Scientist: What surface of the target, a bacterial antitoxin, does this minibinder cover?

The target sequence: MLYMYDRELLLEDFKNIIWALDQIFKRFQAIQSSDDFLKDDIGLEKLDSICMQLINIGEVLKQVDKLTDSKLLVNYPEIDWKKAKGMRDIITHHYFDIDAETIYVVCSEHVPEMKKVIARILIDQGA

The starting binder: ETLKERFRREYKGVKTKKEAKERFERIVREAKESGEIDDGDDGEAALKKLAAAYELIIVFLPNDD

Backbone model:
Amino acid sequence: MLYMYDRELLLEDFKNIIWALDQIFKRFQAIQSSDDFLKDDIGLEKLDSICMQLINIGEVLKQVDKLTDSKLLVNYPEIDWKKAKGMRDIITHHYFDIDAETIYVVCSEHVPEMKKVIARILIDQGA
Amino acid sequence: ETLKERFRREYKGVKTKKEAKERFERIVREAKESGEIDDGDDGEAALKKLAAAYELIIVFLPNDD
């Protein structure tokens, strides 16, 4: 049944986004400045992992829009979902130009807000 | 103050795309006026870094504020 299948995939997609955001929080938890990303190999691995999770979120958001005919995410204008779906292109086109300071700002000021919005969507959808 | 430090200071607490755009344009304008961004390879590399940071940050900001 097309609706039942799409709903199960939709809920799985939001769970995957929450999981990715939680992995970002875990990697960011002990980071007190952007320099912590660069001071050793462990910090660099955290930076790379965070970038990968941002890319993954963007790819999952493309499927969310496909499953909802782009009619769900527009109700939550706090995030530019169109640009978030393009996160892979942003990160891969600029990977050598995106520095630790930018990722620090994203993690400290913006990822928490995205998680709040995604959590609200899940509540609104009955999950 | 380096371009990175100026960018960090200017983007701290940005809440809207309008603010982000205004701050990006100001940083680029001031860096061009001071010679920190020129037509050479170093100037273009610096502009690329500023543009990449701007494009990533605005993902998380609302369109109308």
């Amino acid at each position: 049944m097309l609706y039942m299948y799409d709903r199960e995939l939709l809920l799985e997609d939001f769970k995957n986004i929450i999981w990715a955001l939680d992995q970002i929080f875990k990697r960011f938890q002990a980071i007190q400045s952007s320099d912590d990303f660069l001071k050793d190999d462990i910090g660099l691995e955290k930076l790379d992992s965070i970038c990968m999770q941002l890319i993954n979120i963007g790819e999952v958001l493309k499927q969310v829009d496909k499953l909802t005919d782009s009619k769900l995410l527009v109700n939550y204008p706090e995030i530019d979902w169109k640009k978030a779906k393009g996160m892979r292109d942003i990160i891969t086109h600029h990977y050598f130009d995106i520095d630790a300071e930018t990722i620090y700002v994203v993690c400290s000021e913006h990822v928490p807000e995205m998680k709040k919005v995604i959590a609200r969507i899940l509540i609104d959808q009955g999950a | 103050e380096t371009l990175k430090e100026r960018f960090r200071r200017e983007y701290k607490g940005v809440k809207t795309k309008k603010e982000a755009k205004e701050r990006f344009e100001r940083i680029v304008r001031e860096a061009k006026e001071s010679g920190e961004i020129d037509d050479g390879d170093d100037g273009e590399a610096a502009l690329k870094k500023l543009a990449a940071a701007y494009e990533l940050i605005i993902v998380f900001l609302p369109n109308d504020d």

Colleague: A largely helical patch. The target's M87, I90, V106 and M114 form a hydrophobic centre, bordered by the acidic D80, D97, E101 and E109 and the basic K83. The binder lays its third helix across it. All structures and outcomes here come from computed models, not measurements. Each trial edits the binder and is compared with the baseline, the best design so far.

Scientist: What does K12→L do, in the loop after the first helix?

Colleague: It is predicted to bind more weakly. K12 only grazes target E109, and the variant has no reliable pose. Losing a positive charge near that acid may matter.

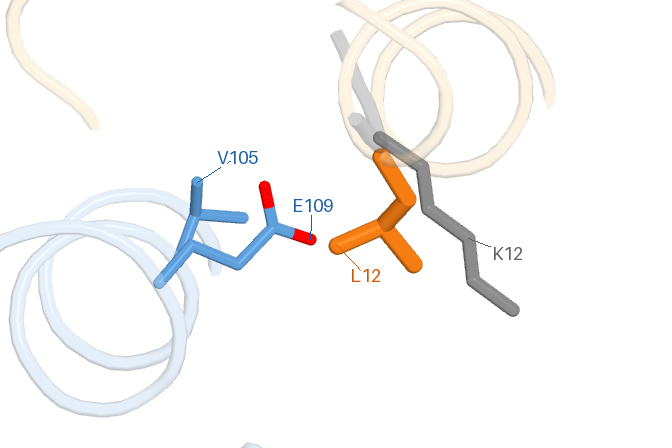
K12→L overlaid on the baseline pose near target V105 and E109, with the old side chain gray, the new one orange and target residues blue. In every panel, a dashed line is a polar contact in that particular model; some don't hold up in repeat predictions, and the text doesn't count them.

Scientist: And Y11→L, in the first helix?

Colleague: It underperforms in silico. Y11 has only marginal contact with target E109, which doesn't explain why the model cannot place the leucine variant with confidence.

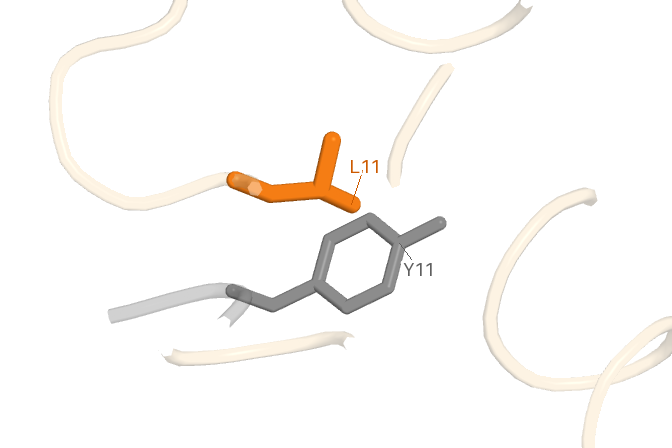
Y11→L, with no target residue close enough to be drawn.

Scientist: How about K12→I/I57→T?

Colleague: The pair is expected to reduce affinity. I57, in the third helix, rests against target T102 and V105, and threonine offers them less hydrophobic surface. But the charge near target E109 goes too, and the pose is uncertain, so either edit could be responsible.

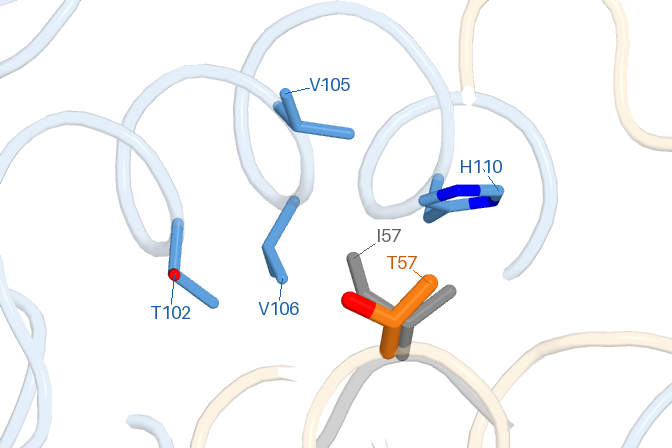
I57→T overlaid on the baseline pose, with target T102, V105, V106 and H110.

Scientist: What comes of Y11→H/L61→K?

Colleague: Weaker predicted binding. L61, in the binder's tail, just brushes target E78, D80 and H110, and Y11 is similarly peripheral. Lysine might seem suited to those acids, but no dependable pose emerges, and the old contacts don't say why.

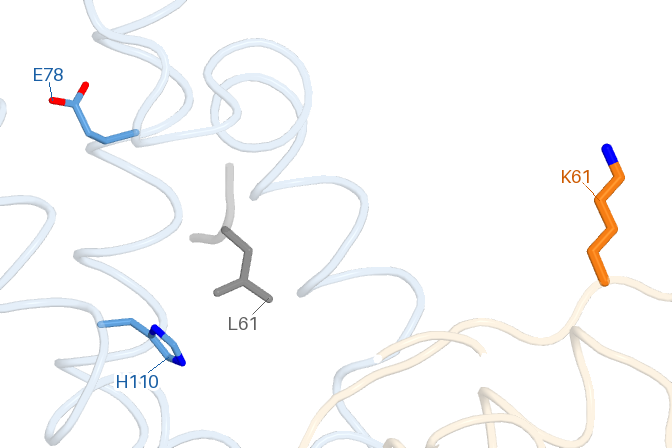
L61→K overlaid on the baseline pose, with target E78 and H110.

Scientist: And K49→Q/L56→H, both in the third helix?

Colleague: This variant underperforms in silico, with no settled pose. K49 lies against target D97, while L56 nestles among target M87, I90, I98, T102 and V106. A polar histidine probably suits that greasy pocket poorly, though the lost charge could also contribute.

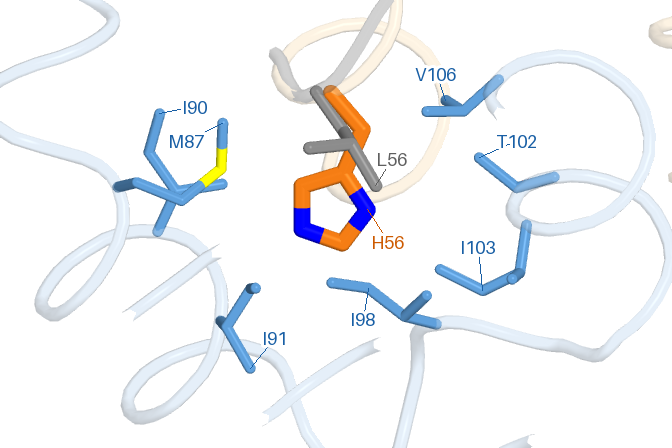
L56→H overlaid on the baseline pose, with target M87, I90, I98, T102 and V106.

Scientist: What about A52→Y, in the same helix?

Colleague: Affinity is expected to fall. A52 sits against H94 and D97 in a target loop. A rigid aromatic ring may be hard to fit there, but the variant's placement is too uncertain to confirm that.

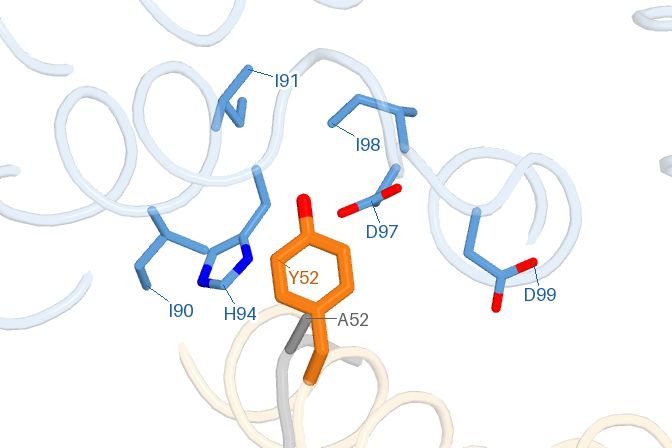
A52→Y, with target I90, H94, D97 and I98.

Scientist: What happens with N63→K, in the tail?

Colleague: It is predicted to bind more tightly and becomes the baseline. N63 hardly reaches target P77 and D80, whereas K63 lies against D80 and forms a backbone-to-backbone hydrogen bond with P77. Binder L61 gains a similar bond with D80, although binder I57 loses contact with target T102. A positive side chain plausibly helps settle the tail along this acidic loop.

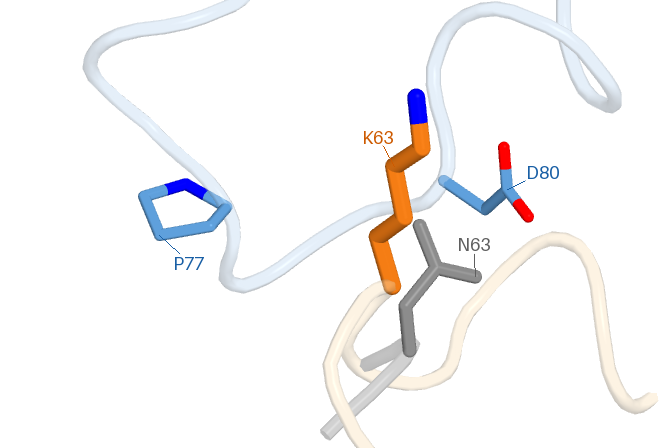
N63→K, with target P77 and D80.

Scientist: With K63 in place, how does R8→A/A52→K fare?

Colleague: It is predicted to bind much more weakly. The edits remove the salt bridge from R8, in the first helix, to target E101, and put a long side chain where alanine met target H94 and D97. With no trustworthy pose, this trial can't separate the two effects.

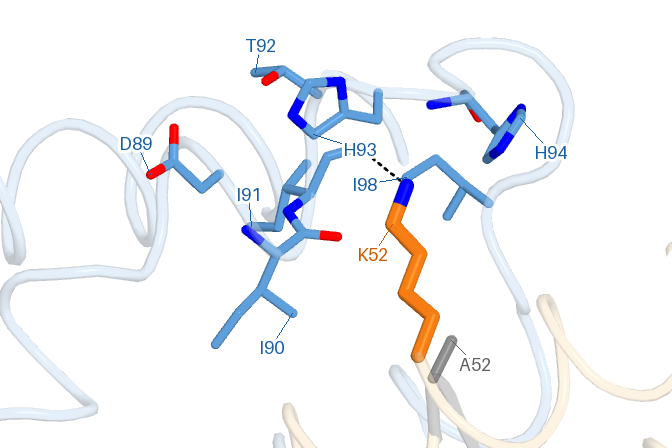
A52→K, with target D89, I90, H93 and H94.

Scientist: And A52→K alone?

Colleague: It also underperforms badly in silico, so this edit suffices for a large loss on this baseline. Target D97 offers an opposite charge nearby, yet the model finds no convincing pose. Perhaps lysine doesn't fit with the helix seated as it is.

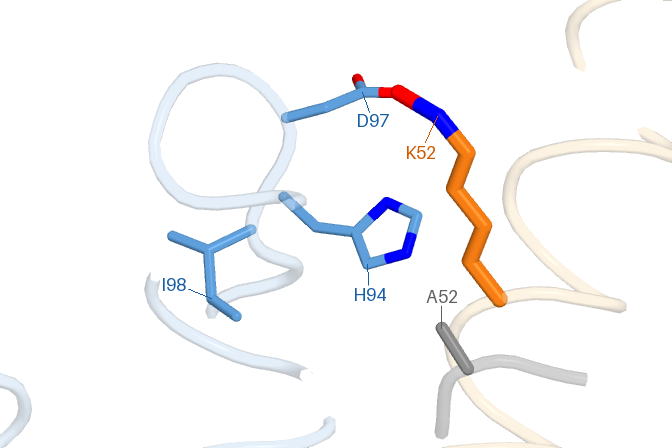
A52→K, with target H94, D97 and I98.

Scientist: What about R8→A/I58→K?

Colleague: Predicted binding is essentially unchanged, and the baseline stays. A8 still touches target E101, without the salt bridge, while binder F7 loses that contact. K58, in the third helix, lies against target K83 as isoleucine did, now pairing like charges. Both changes look tolerable, unless their effects offset each other.

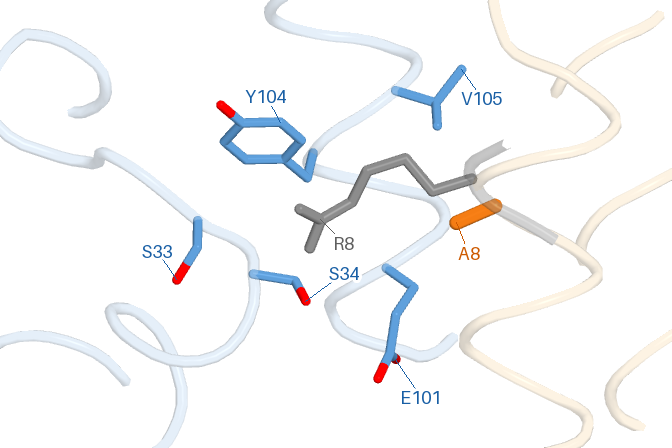
R8→A, with target E101, Y104 and V105.

Scientist: And K4→P/A52→K?

Colleague: A steep drop in affinity is expected, and the pose is unresolved. K4 scarcely meets target E101, though proline could disturb the first helix. Since A52→K already does badly alone, proline's share is unclear.

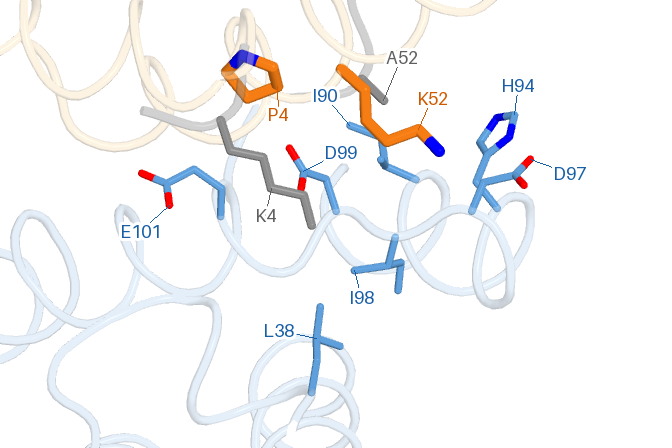
K4→P/A52→K, with target H94, D97, D99 and E101.

Scientist: What does E55→D/K63→L do?

Colleague: The pair is predicted to bind far more weakly. E55, in the third helix, only skims target I90 and H94 in this baseline, and aspartate shortens its reach. Leucine removes the charge beside target D80 and might loosen the tail's backbone bond to P77. No reliable pose shows which matters more.

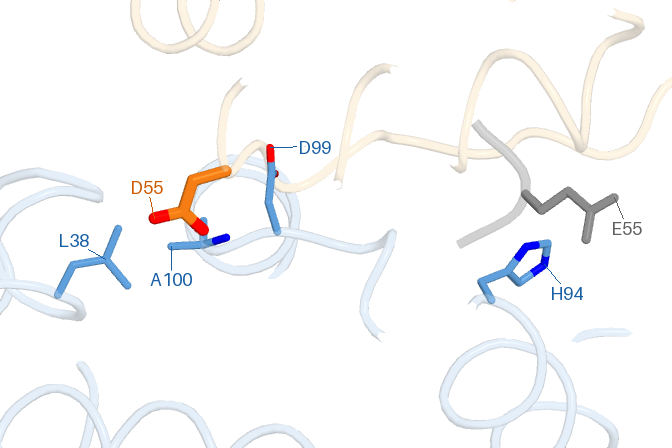
E55→D overlaid on the baseline pose, with target H94 and D99.

Scientist: How about F60→Y/L61→K?

Colleague: In silico it underperforms by a wide margin, with no credible placement. F60 ends the third helix among target M87, V106, H110 and M114, where an added hydroxyl may be costly to bury. But L61, whose backbone bonds to target D80, changes too, and L61→K was also part of an earlier losing pair.

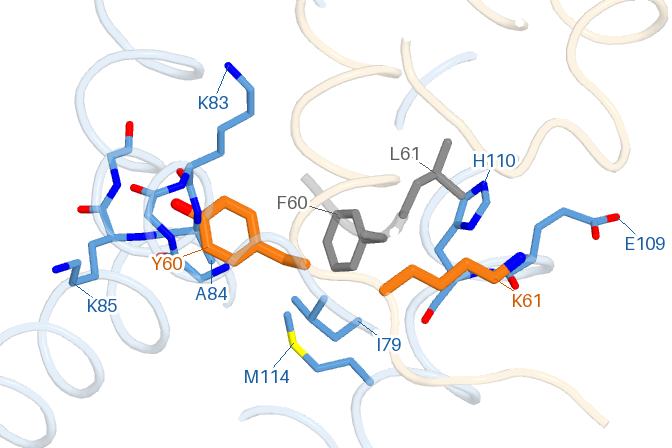
F60→Y/L61→K overlaid on the baseline pose, with target K83, A84, H110 and M114.

Scientist: And Y11→V?

Colleague: It is expected to reduce affinity sharply. Y11 makes only glancing contact with target V105 here, and the variant cannot be placed confidently. So light a contact doesn't account for the loss.

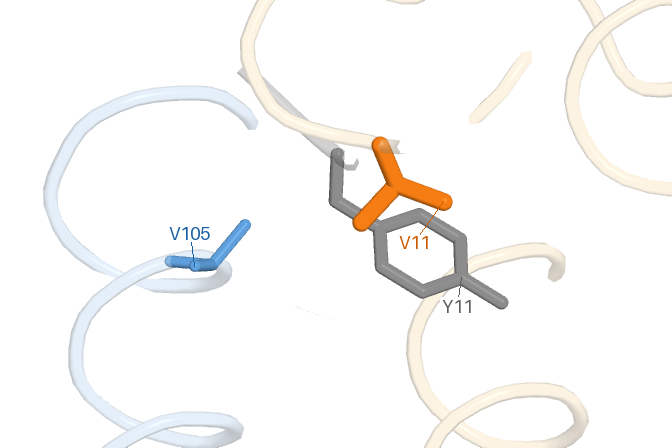
Y11→V, with target V105.

Scientist: What comes of R8→K/L56→A?

Colleague: Much weaker predicted binding, again without a dependable pose. Lysine keeps the positive charge near target E101, whereas alanine would leave the pocket around target M87, I90 and V106 largely empty. I suspect the lost leucine, though neither edit is isolated.

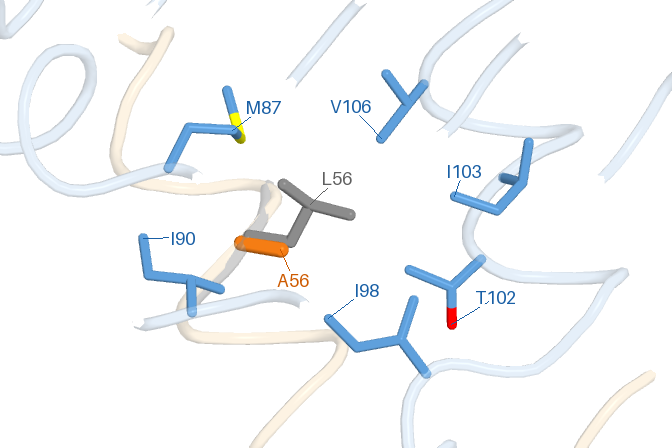
L56→A overlaid on the baseline pose, with target M87, I90, T102 and V106.

Scientist: What about K49→H/V59→F?

Colleague: That variant underperforms heavily in silico. V59, in the third helix, fits against target K83, A84 and M87 while its backbone bonds to D80. Phenylalanine may crowd that spot, and histidine gives up most of the charge beside target D97. The uncertain pose leaves both explanations open.

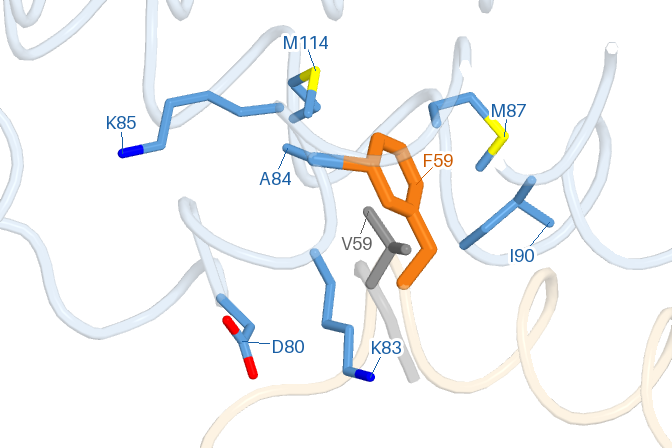
V59→F, with target D80, K83, A84 and M87.

Scientist: And A52→K/I58→D?

Colleague: It is predicted to bind much more tightly, and both edits join the baseline. D58 replaces isoleucine's packing on target K83 with a salt bridge, despite the like charge of target D80 nearby. K52 leaves alanine's partners, target H94 and D97, to lie against I90 and hydrogen-bond to the backbone of D89. Elsewhere, binder I57 regains target T102, while binder K49, L56 and V59 lose target D97, I98 and M87, respectively.

A52→K alone did badly on the same baseline, so I58→D makes the difference, perhaps by seating the helix so that lysine fits. How it would do without K52 is unknown.

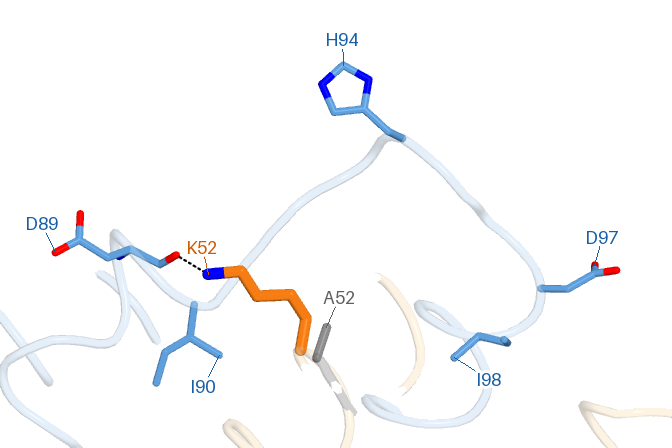
A52→K, with target D89, I90, H94 and D97.

Scientist: On that baseline, what does R8→A/Y11→V do?

Colleague: The pair is expected to enhance affinity and is kept. A8 still touches target E101 but gives up arginine's salt bridge and its contact with target Y104. V11, like the tyrosine, stays peripheral, near target V105 and E109. Binder K4 trades its contacts with target D35 and D97 for a salt bridge to E101, and binder E5 replaces F7 against E101 despite the like charge. Smaller side chains may let the first helix resettle, but neither edit can take sole credit, and Y11→V alone did badly on the previous baseline.

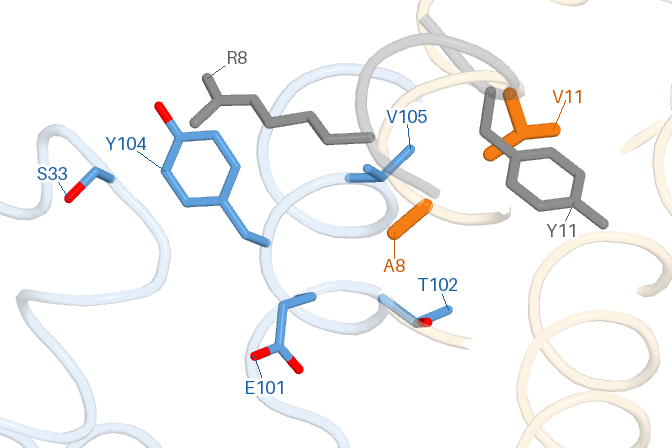
R8→A/Y11→V, with target E101, Y104 and V105.

Scientist: Which design is best overall?

Colleague: The one carrying R8→A/Y11→V/A52→K/I58→D/N63→K. It is predicted to bind far more tightly than the start, with a confidently modelled interface.

Its sequence: ETLKERFAREVKGVKTKKEAKERFERIVREAKESGEIDDGDDGEAALKKLAKAYELIDVFLPKDD

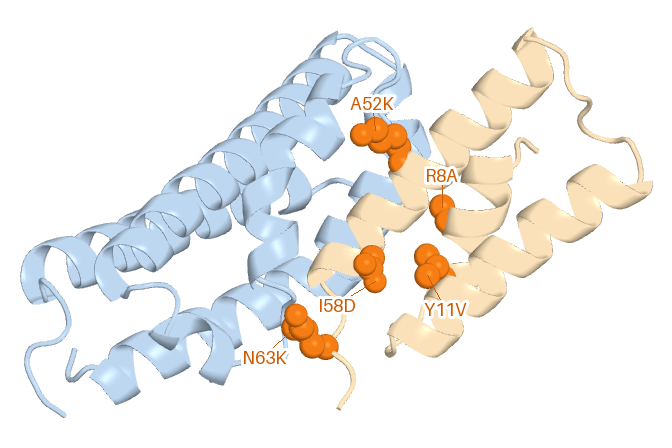
The final complex, with the target pale blue, the binder pale orange and side chains that differ from the start as orange spheres.

Scientist: So what does this target want from a binder?

Colleague: The predictions favor a hydrophobic core on the binder's third helix: L56 among target M87, I90 and V106, I57 on T102 and V105, a compact V59 against A84, and F60 against H110 and M114. They argue against shrinking L56, enlarging V59 or adding polarity to this core, although those edits all came paired with others.

Around the core, they favor complementary charges. Binder D58 pairs with target K83, and binder K4, K17 and K49 form salt bridges with target D99 and E101, D80, and D97, respectively. Binder K63 lies along the target's acidic loop, where the backbones of V59 and K63 bond to D80 and P77.

Other preferences depend on context. Binder K52, which ends up against target H93, is favored only alongside D58, and the small V11 only with A8 in that same background. Avoid an aromatic ring at binder position 52 or a hydrophobic replacement for K12, and don't assume that a residue with little contact is free to change.